Client: A glutamate sits among the hydrophobic side chains of this helical site, on protein DOUBLE-STRAND BREAK FORMATION-like isoform X2 from lamiids.

The target sequence is: MSNEVSRQISLFSTQMQNRIFGDGTIAILESLLASKDVKSSLEIRSALKEFMRHESLSIIREITEKSVENKLLIADFLIRAFVLIGDVESCLALRYEALLLRDEKASSDTRLEVSYHEWLTLAEQLFDNGFYSAATKTCERALLCIQMDNGICTEDDDCFNCEHAFENIKRLKDAAIILAASQTGTNRGSGK

The starting minibinder, 88 residues long, is: MKNVYYYPAEVKFGLSESAIYFLQEQDPEDTIVFLQFVFALFLYEDKKYSKEEIKEKLKEFEKYLKNELKFDDKRTKKIIKSLRIIFL

How do they meet?

Consultant: That glutamate is the target's Glu97. The binder's second helix lies across it and its neighbors Ile60, Ala93 and Leu94, running from target Phe131 at one end to Lys71 at the other. Every structure and binding effect I describe is a computational prediction, not a measurement. Each candidate is made from and compared with the template, meaning the best design so far.

Client: The first candidate is Y44K. Binder Tyr44, at the end of the second helix, hydrogen-bonds to target Glu97 and rests against Leu100 and Leu101. What happens?

Consultant: Predicted affinity is far lower, and the binder cannot be placed reliably. Lysine might seem a natural partner for glutamate, but its charge apparently does not make up for the tyrosine's broad surface and hydrogen bonds.

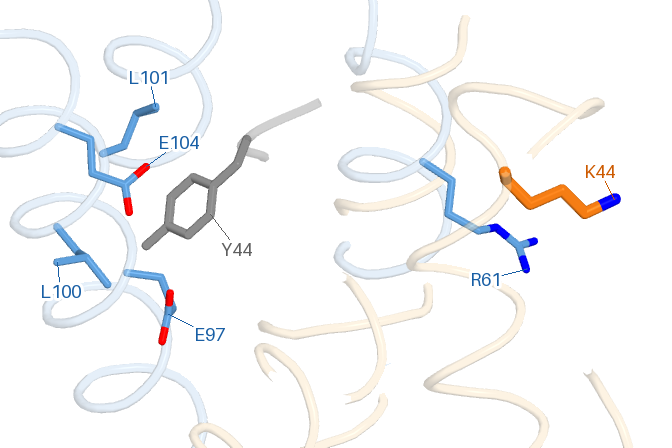
Y44K is overlaid on the template's pose near target Glu97, Leu100 and Leu101, with the old side chain gray, the new one orange and target residues blue. The close-ups each come from a single predicted structure, whose polar contacts are dashed; the text goes by what most predictions agree on, which may be fewer bonds.

Client: What about F13Y with D27N? Both are in binder loops, where Phe13 has no consistent contact and Asp27 only grazes target Arg188.

Consultant: Computed binding is about level, so the template stays. The new Tyr13 meets target Phe51, His54 and Glu55, while Asn27 has no lasting partner. Binder Ile20 and Tyr64 also gain contacts, yet none of this yields an advantage.

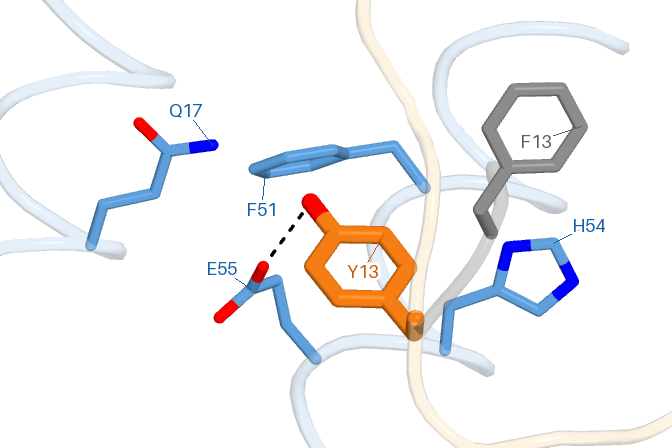
F13Y is shown with target Phe51, His54 and Glu55.

Client: Binder Phe39, in the second helix, nestles among target Ile60, Ala93, Leu94 and Glu97. How does F39Y fare?

Consultant: Computed binding goes down sharply. No trustworthy pose emerges. A hydroxyl can be costly to bury in mostly nonpolar surroundings unless it finds a hydrogen-bond partner, which may be the difficulty here.

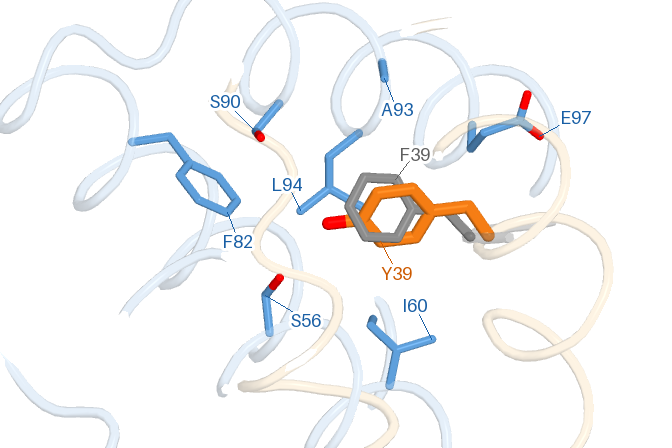
F39Y is overlaid on the template's pose among target Ser56, Ile60, Ala93, Leu94 and Glu97.

Client: And V11S with Q36L? The binder's loop residue Val11 touches target Phe51, and its helical Gln36 lies against target Ala93 and Glu97.

Consultant: That candidate is inferior by the score, and its placement is uncertain. Serine gives up hydrophobic surface, while leucine puts a nonpolar group beside a carboxylate. Either replacement could be responsible.

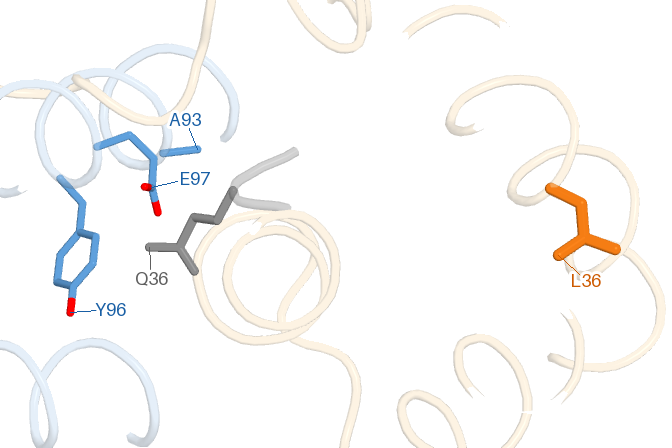
Q36L is overlaid on the template's pose beside target Ala93, Tyr96 and Glu97.

Client: Y5S changes a binder loop tyrosine that has no regular contact with the target. Does it matter?

Consultant: Predicted affinity is essentially unchanged, and the replacement is not kept. Ser5 finds no partner either, though binder Tyr64 now touches target Lys137. The ring seems dispensable in this template.

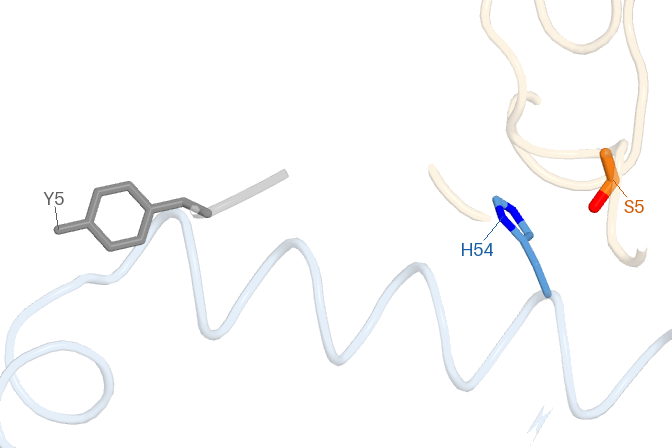
Y5S is shown near target His54, with the old binder laid onto the new pose.

Client: Binder Thr31, early in the second helix, leans on target Glu89. What does T31K do?

Consultant: It roughly ties with the template by the score, so threonine stays. The pose shifts, and Lys31 still lies against Glu89, but no salt bridge appears. Bringing opposite charges close does not guarantee that they pair.

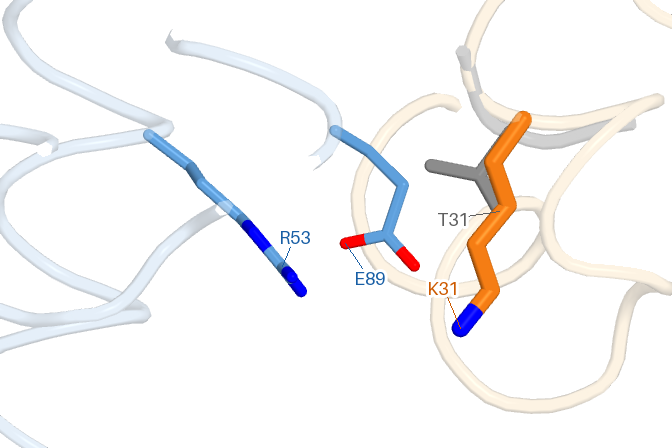
T31K is shown with target Arg53 and Glu89.

Client: Suppose A40K and F42Y come together. In the second helix, binder Ala40 touches target Glu97, and binder Phe42 covers target Ile60 and Arg61.

Consultant: Predicted affinity is much lower, with no dependable structure to inspect. A long lysine may not fit where alanine sits close to the target, but this pair cannot separate that from the effect of the added hydroxyl.

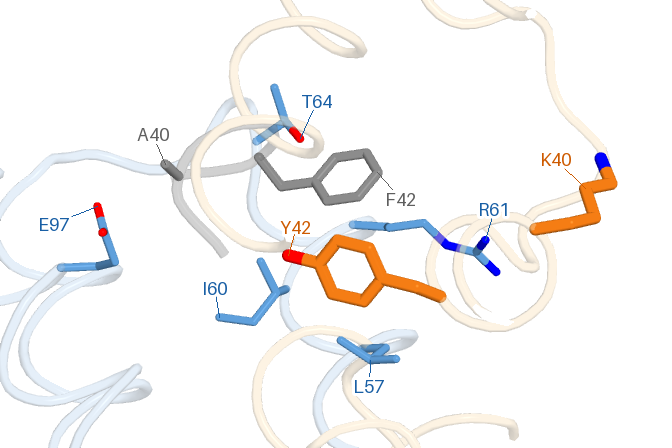
F42Y and A40K are overlaid on the template's pose near target Ile60, Arg61 and Glu97.

Client: How about Q24Y with F71E? Gln24, in the binder's first helix, hydrogen-bonds to target Glu50, and the binder's loop residue Phe71 just brushes target Ser133.

Consultant: Computed binding goes down, and the new contacts are unclear. Losing the glutamine's hydrogen bond is one possible cost. Exchanging an aromatic ring for a charge might also unsettle the binder's own fold.

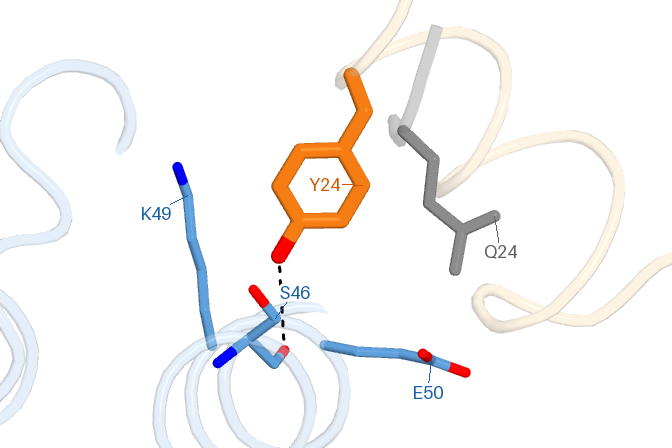
Q24Y is shown with target Ser46, Lys49 and Glu50.

Client: Back at binder Thr31, against target Glu89, what comes of T31H?

Consultant: This one is inferior by the score and has no well-defined pose. Since lysine is tolerated here, size alone is an unlikely explanation. A rigid ring may be harder to accommodate than a chain that can bend away.

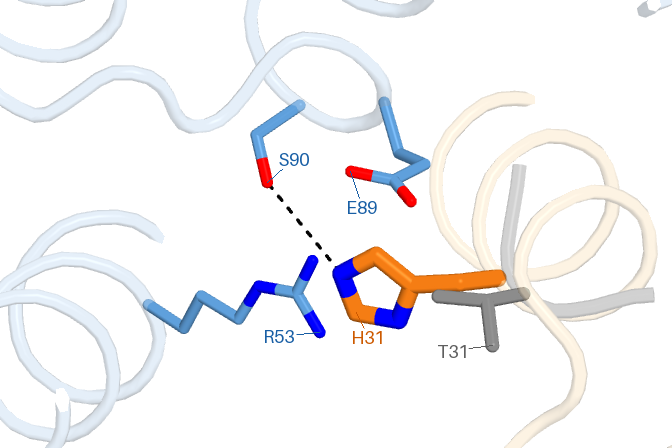
T31H is shown with target Arg53, Glu89 and Ser90.

Client: Another candidate combines V4I and F42E. Binder Val4 is in a loop with no stable contact, while Phe42 lies on the target's Ile60 and Arg61.

Consultant: Computed binding goes down a long way, and the arrangement becomes uncertain. Glutamate could in principle pair with Arg61, but it would cover Ile60 poorly. I suspect the lost ring, although neither replacement is tested alone.

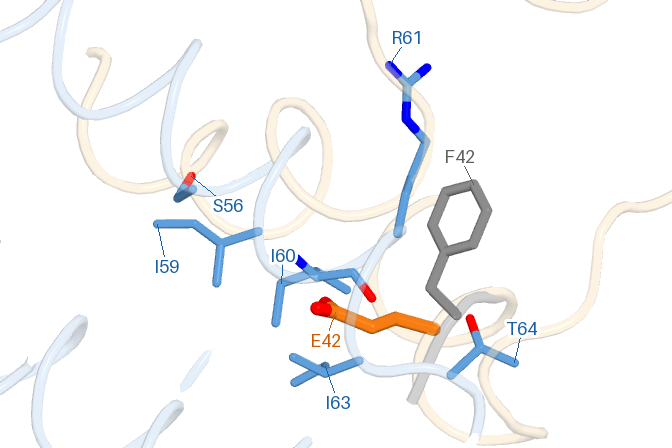
F42E is overlaid on the template's pose near target Ile60, Arg61 and Thr64.

Client: Binder Pro28 begins the second helix, touching target Glu89 and Phe131. What is the result of P28Y?

Consultant: It is far inferior by the score, with no reliable placement. Proline is compact and suits the start of a helix, so tyrosine may crowd the target, loosen the local backbone, or both.

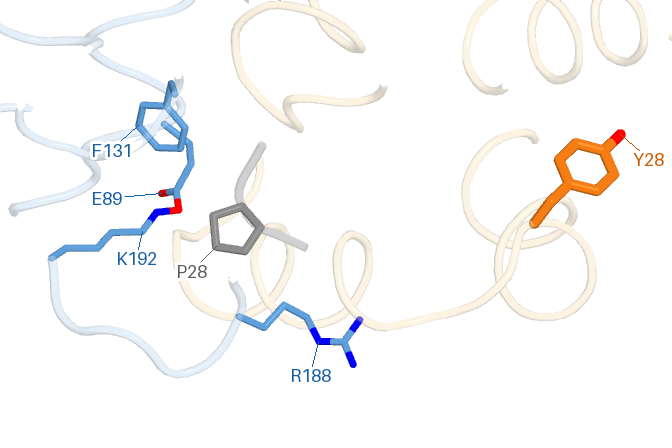
P28Y is overlaid on the template's pose near target Glu89 and Phe131.

Client: What if F39Y is paired with E45D? Binder Phe39 sits in the patch around target Ile60 and Leu94, and the backbone of binder Glu45, just past the helix, hydrogen-bonds to target Lys71.

Consultant: Predicted affinity is about the same as the template's, and the pair is not adopted. In a shifted pose, Tyr39 keeps the old contacts, adds target Leu57 and hydrogen-bonds to target Ser56. Asp45 only skims target Thr64 and Lys71. E45D thus offsets the penalty of F39Y alone, perhaps by letting the helix move until the hydroxyl has a partner.

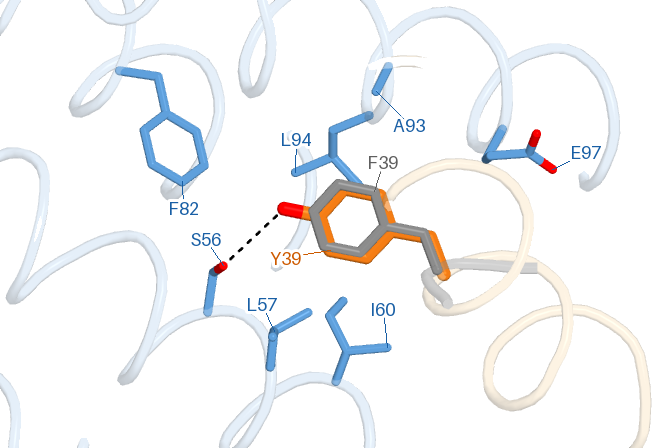
F39Y is shown with target Ser56, Leu57, Ile60, Ala93, Leu94 and Glu97.

Client: Binder Ile32, in the second helix, contacts target Glu89, Leu92, Ala93 and Phe131. How does I32F compare?

Consultant: Predicted affinity is far higher, and this candidate becomes the template. Phe32 leaves Glu89, keeps the other contacts and reaches target Leu126 and Ala134. The larger ring probably fills a hydrophobic pocket that isoleucine only partly occupies. The pose also adjusts, bringing hydrogen bonds from binder Gln36 to target Glu97, from binder Glu29 to the backbone of target Ala134, and from the backbone of binder Leu69 to target Ser133.

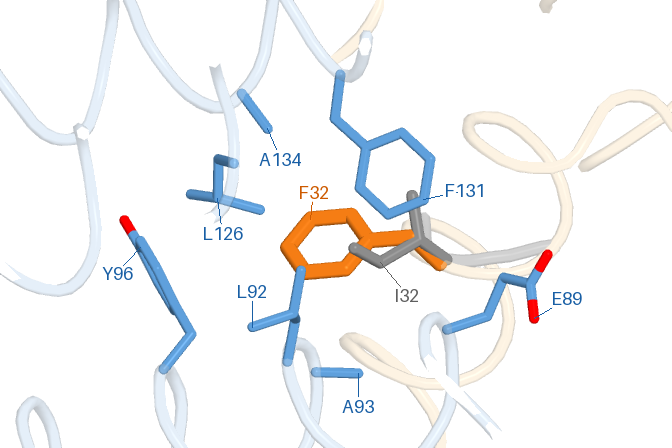
I32F is shown with target Leu92, Ala93, Tyr96, Leu126, Phe131 and Ala134.

Client: On that template, what about F42Y with Y44R? Binder Phe42 still meets target Ile60 and Arg61, and binder Tyr44 now rests on target Leu100, Leu101 and Glu104.

Consultant: Computed binding goes up, and both replacements are carried forward. Tyr42 keeps the same neighbors. Arg44 also keeps its predecessor's and adds salt bridges to target Glu97 and Glu104, while binder Phe32 gains target Tyr96.

Arginine's long reach and flat, branched tip may let it span the glutamates while covering the leucines, which lysine might not manage. However, Y44K belongs to a different template, and nothing isolates either replacement here. The result does make A40K the likelier culprit in the earlier pairing with F42Y.

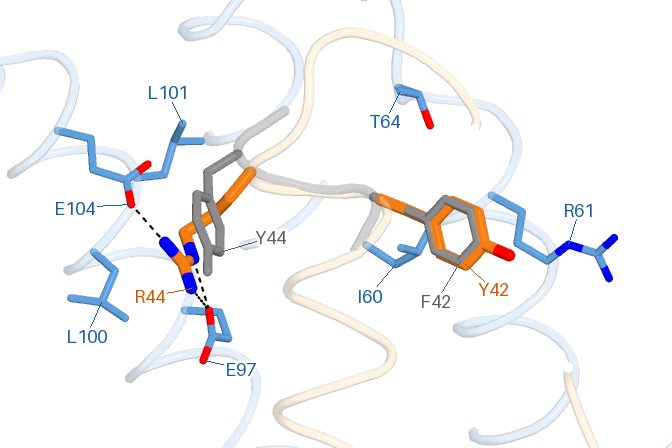
Y44R and F42Y are shown with target Ile60, Arg61, Glu97, Leu100, Leu101 and Glu104.

Client: Binder Gln36 now lies against target Tyr96 and hydrogen-bonds to Glu97. What does Q36L do by itself?

Consultant: Computed binding goes down steeply, leaving no credible pose. Leucine cannot donate that hydrogen bond, and it probably shields the carboxylate from water without offering anything in return. That also fits the earlier loss alongside V11S.

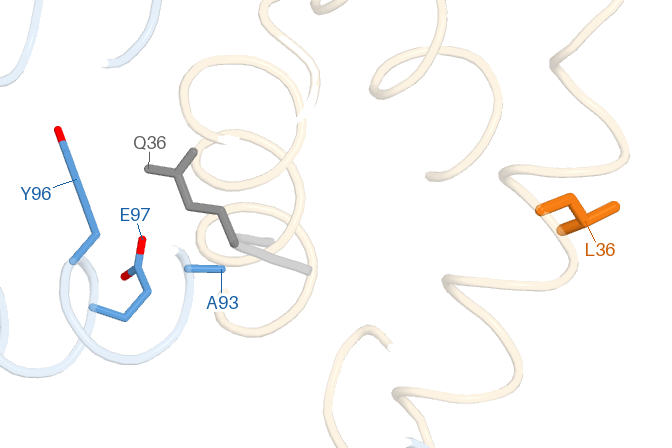
Q36L is overlaid on the template's pose with target Ala93, Tyr96 and Glu97.

Client: And V4L, at the binder loop valine that has no persistent contact?

Consultant: Predicted affinity hardly moves, so valine remains. Leu4 reaches target Ile9, Leu48 and Phe51. These look like suitable hydrophobic partners, and the contacts do not explain the lack of benefit.

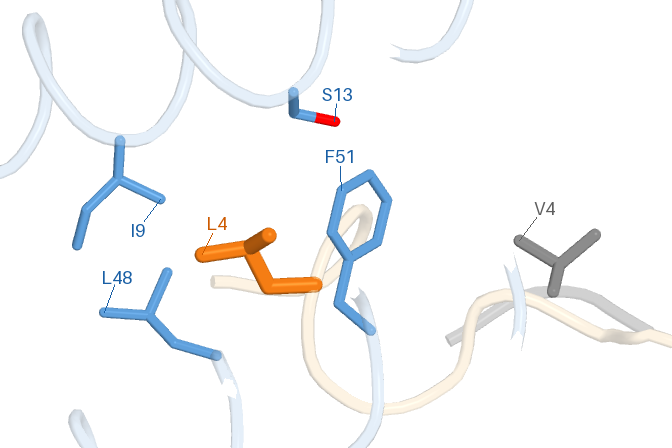
V4L is shown with target Ile9, Leu48 and Phe51, with the old binder laid onto the new pose.

Client: What about L35I with L43I, both in the second helix? Binder Leu35 touches target Glu89 and Ser90. Binder Leu43 touches target Lys71 and Glu97, and its backbone hydrogen-bonds to that lysine.

Consultant: The candidate is far inferior by the score. The pose moves, neither isoleucine holds a contact with the target, and binder Phe32 loses target Tyr96. Isoleucine branches closer to the backbone and favors helices less than leucine, which may spoil the fit at either position or both.

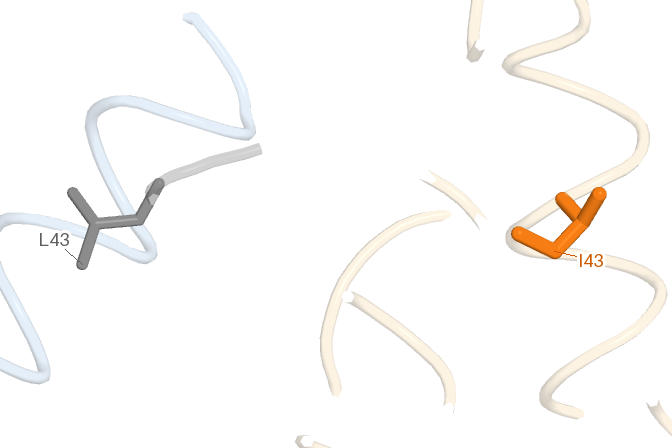
L43I is shown with the old binder laid onto the new pose and no target residue close enough to draw.

Client: Which design comes out best overall?

Consultant: The one carrying I32F, F42Y and Y44R. Its predicted affinity is far higher than the starting design's, and its interface is modelled with confidence.

Its sequence is: MKNVYYYPAEVKFGLSESAIYFLQEQDPEDTFVFLQFVFALYLREDKKYSKEEIKEKLKEFEKYLKNELKFDDKRTKKIIKSLRIIFL

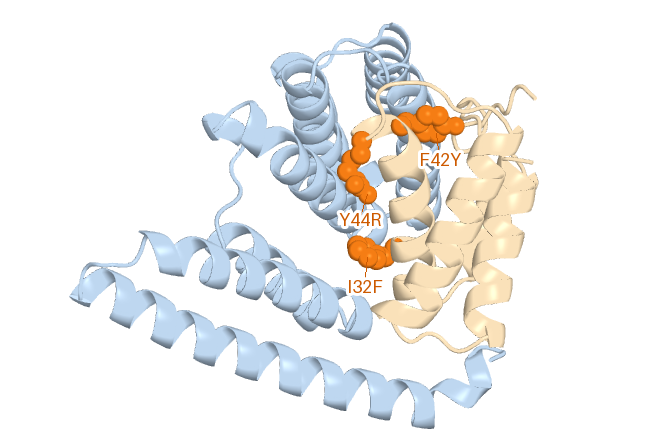
The whole final complex has the target in pale blue, the binder in pale orange and the side chains changed by I32F, F42Y and Y44R as orange spheres.

Client: So what does this target want from a binder?

Consultant: The predictions favor a helix that combines hydrophobic filling with polar partners for target Glu97. On the binder, that means phenylalanine at 32 for the pocket around target Leu92, Leu126 and Phe131, and phenylalanine at 39 for the patch around target Ile60 and Leu94. Glutamine at 36 supplies a hydrogen bond to Glu97. Tyrosine at 42 and arginine at 44 are favored as a pair, the ring covering target Ile60 and Arg61, and the arginine bridging target Glu97 and Glu104.

They also favor keeping binder Pro28 and, on the weaker evidence of paired replacements, a small Ala40 and the leucines at 35 and 43. They argue against leucine at 36, lysine at 44, histidine at 31, tyrosine at 28, tyrosine at 39 on its own and probably glutamate at 42. Extra contacts from the binder's N-terminal loop bring no clear computed gain, so the fit of the second helix deserves attention first.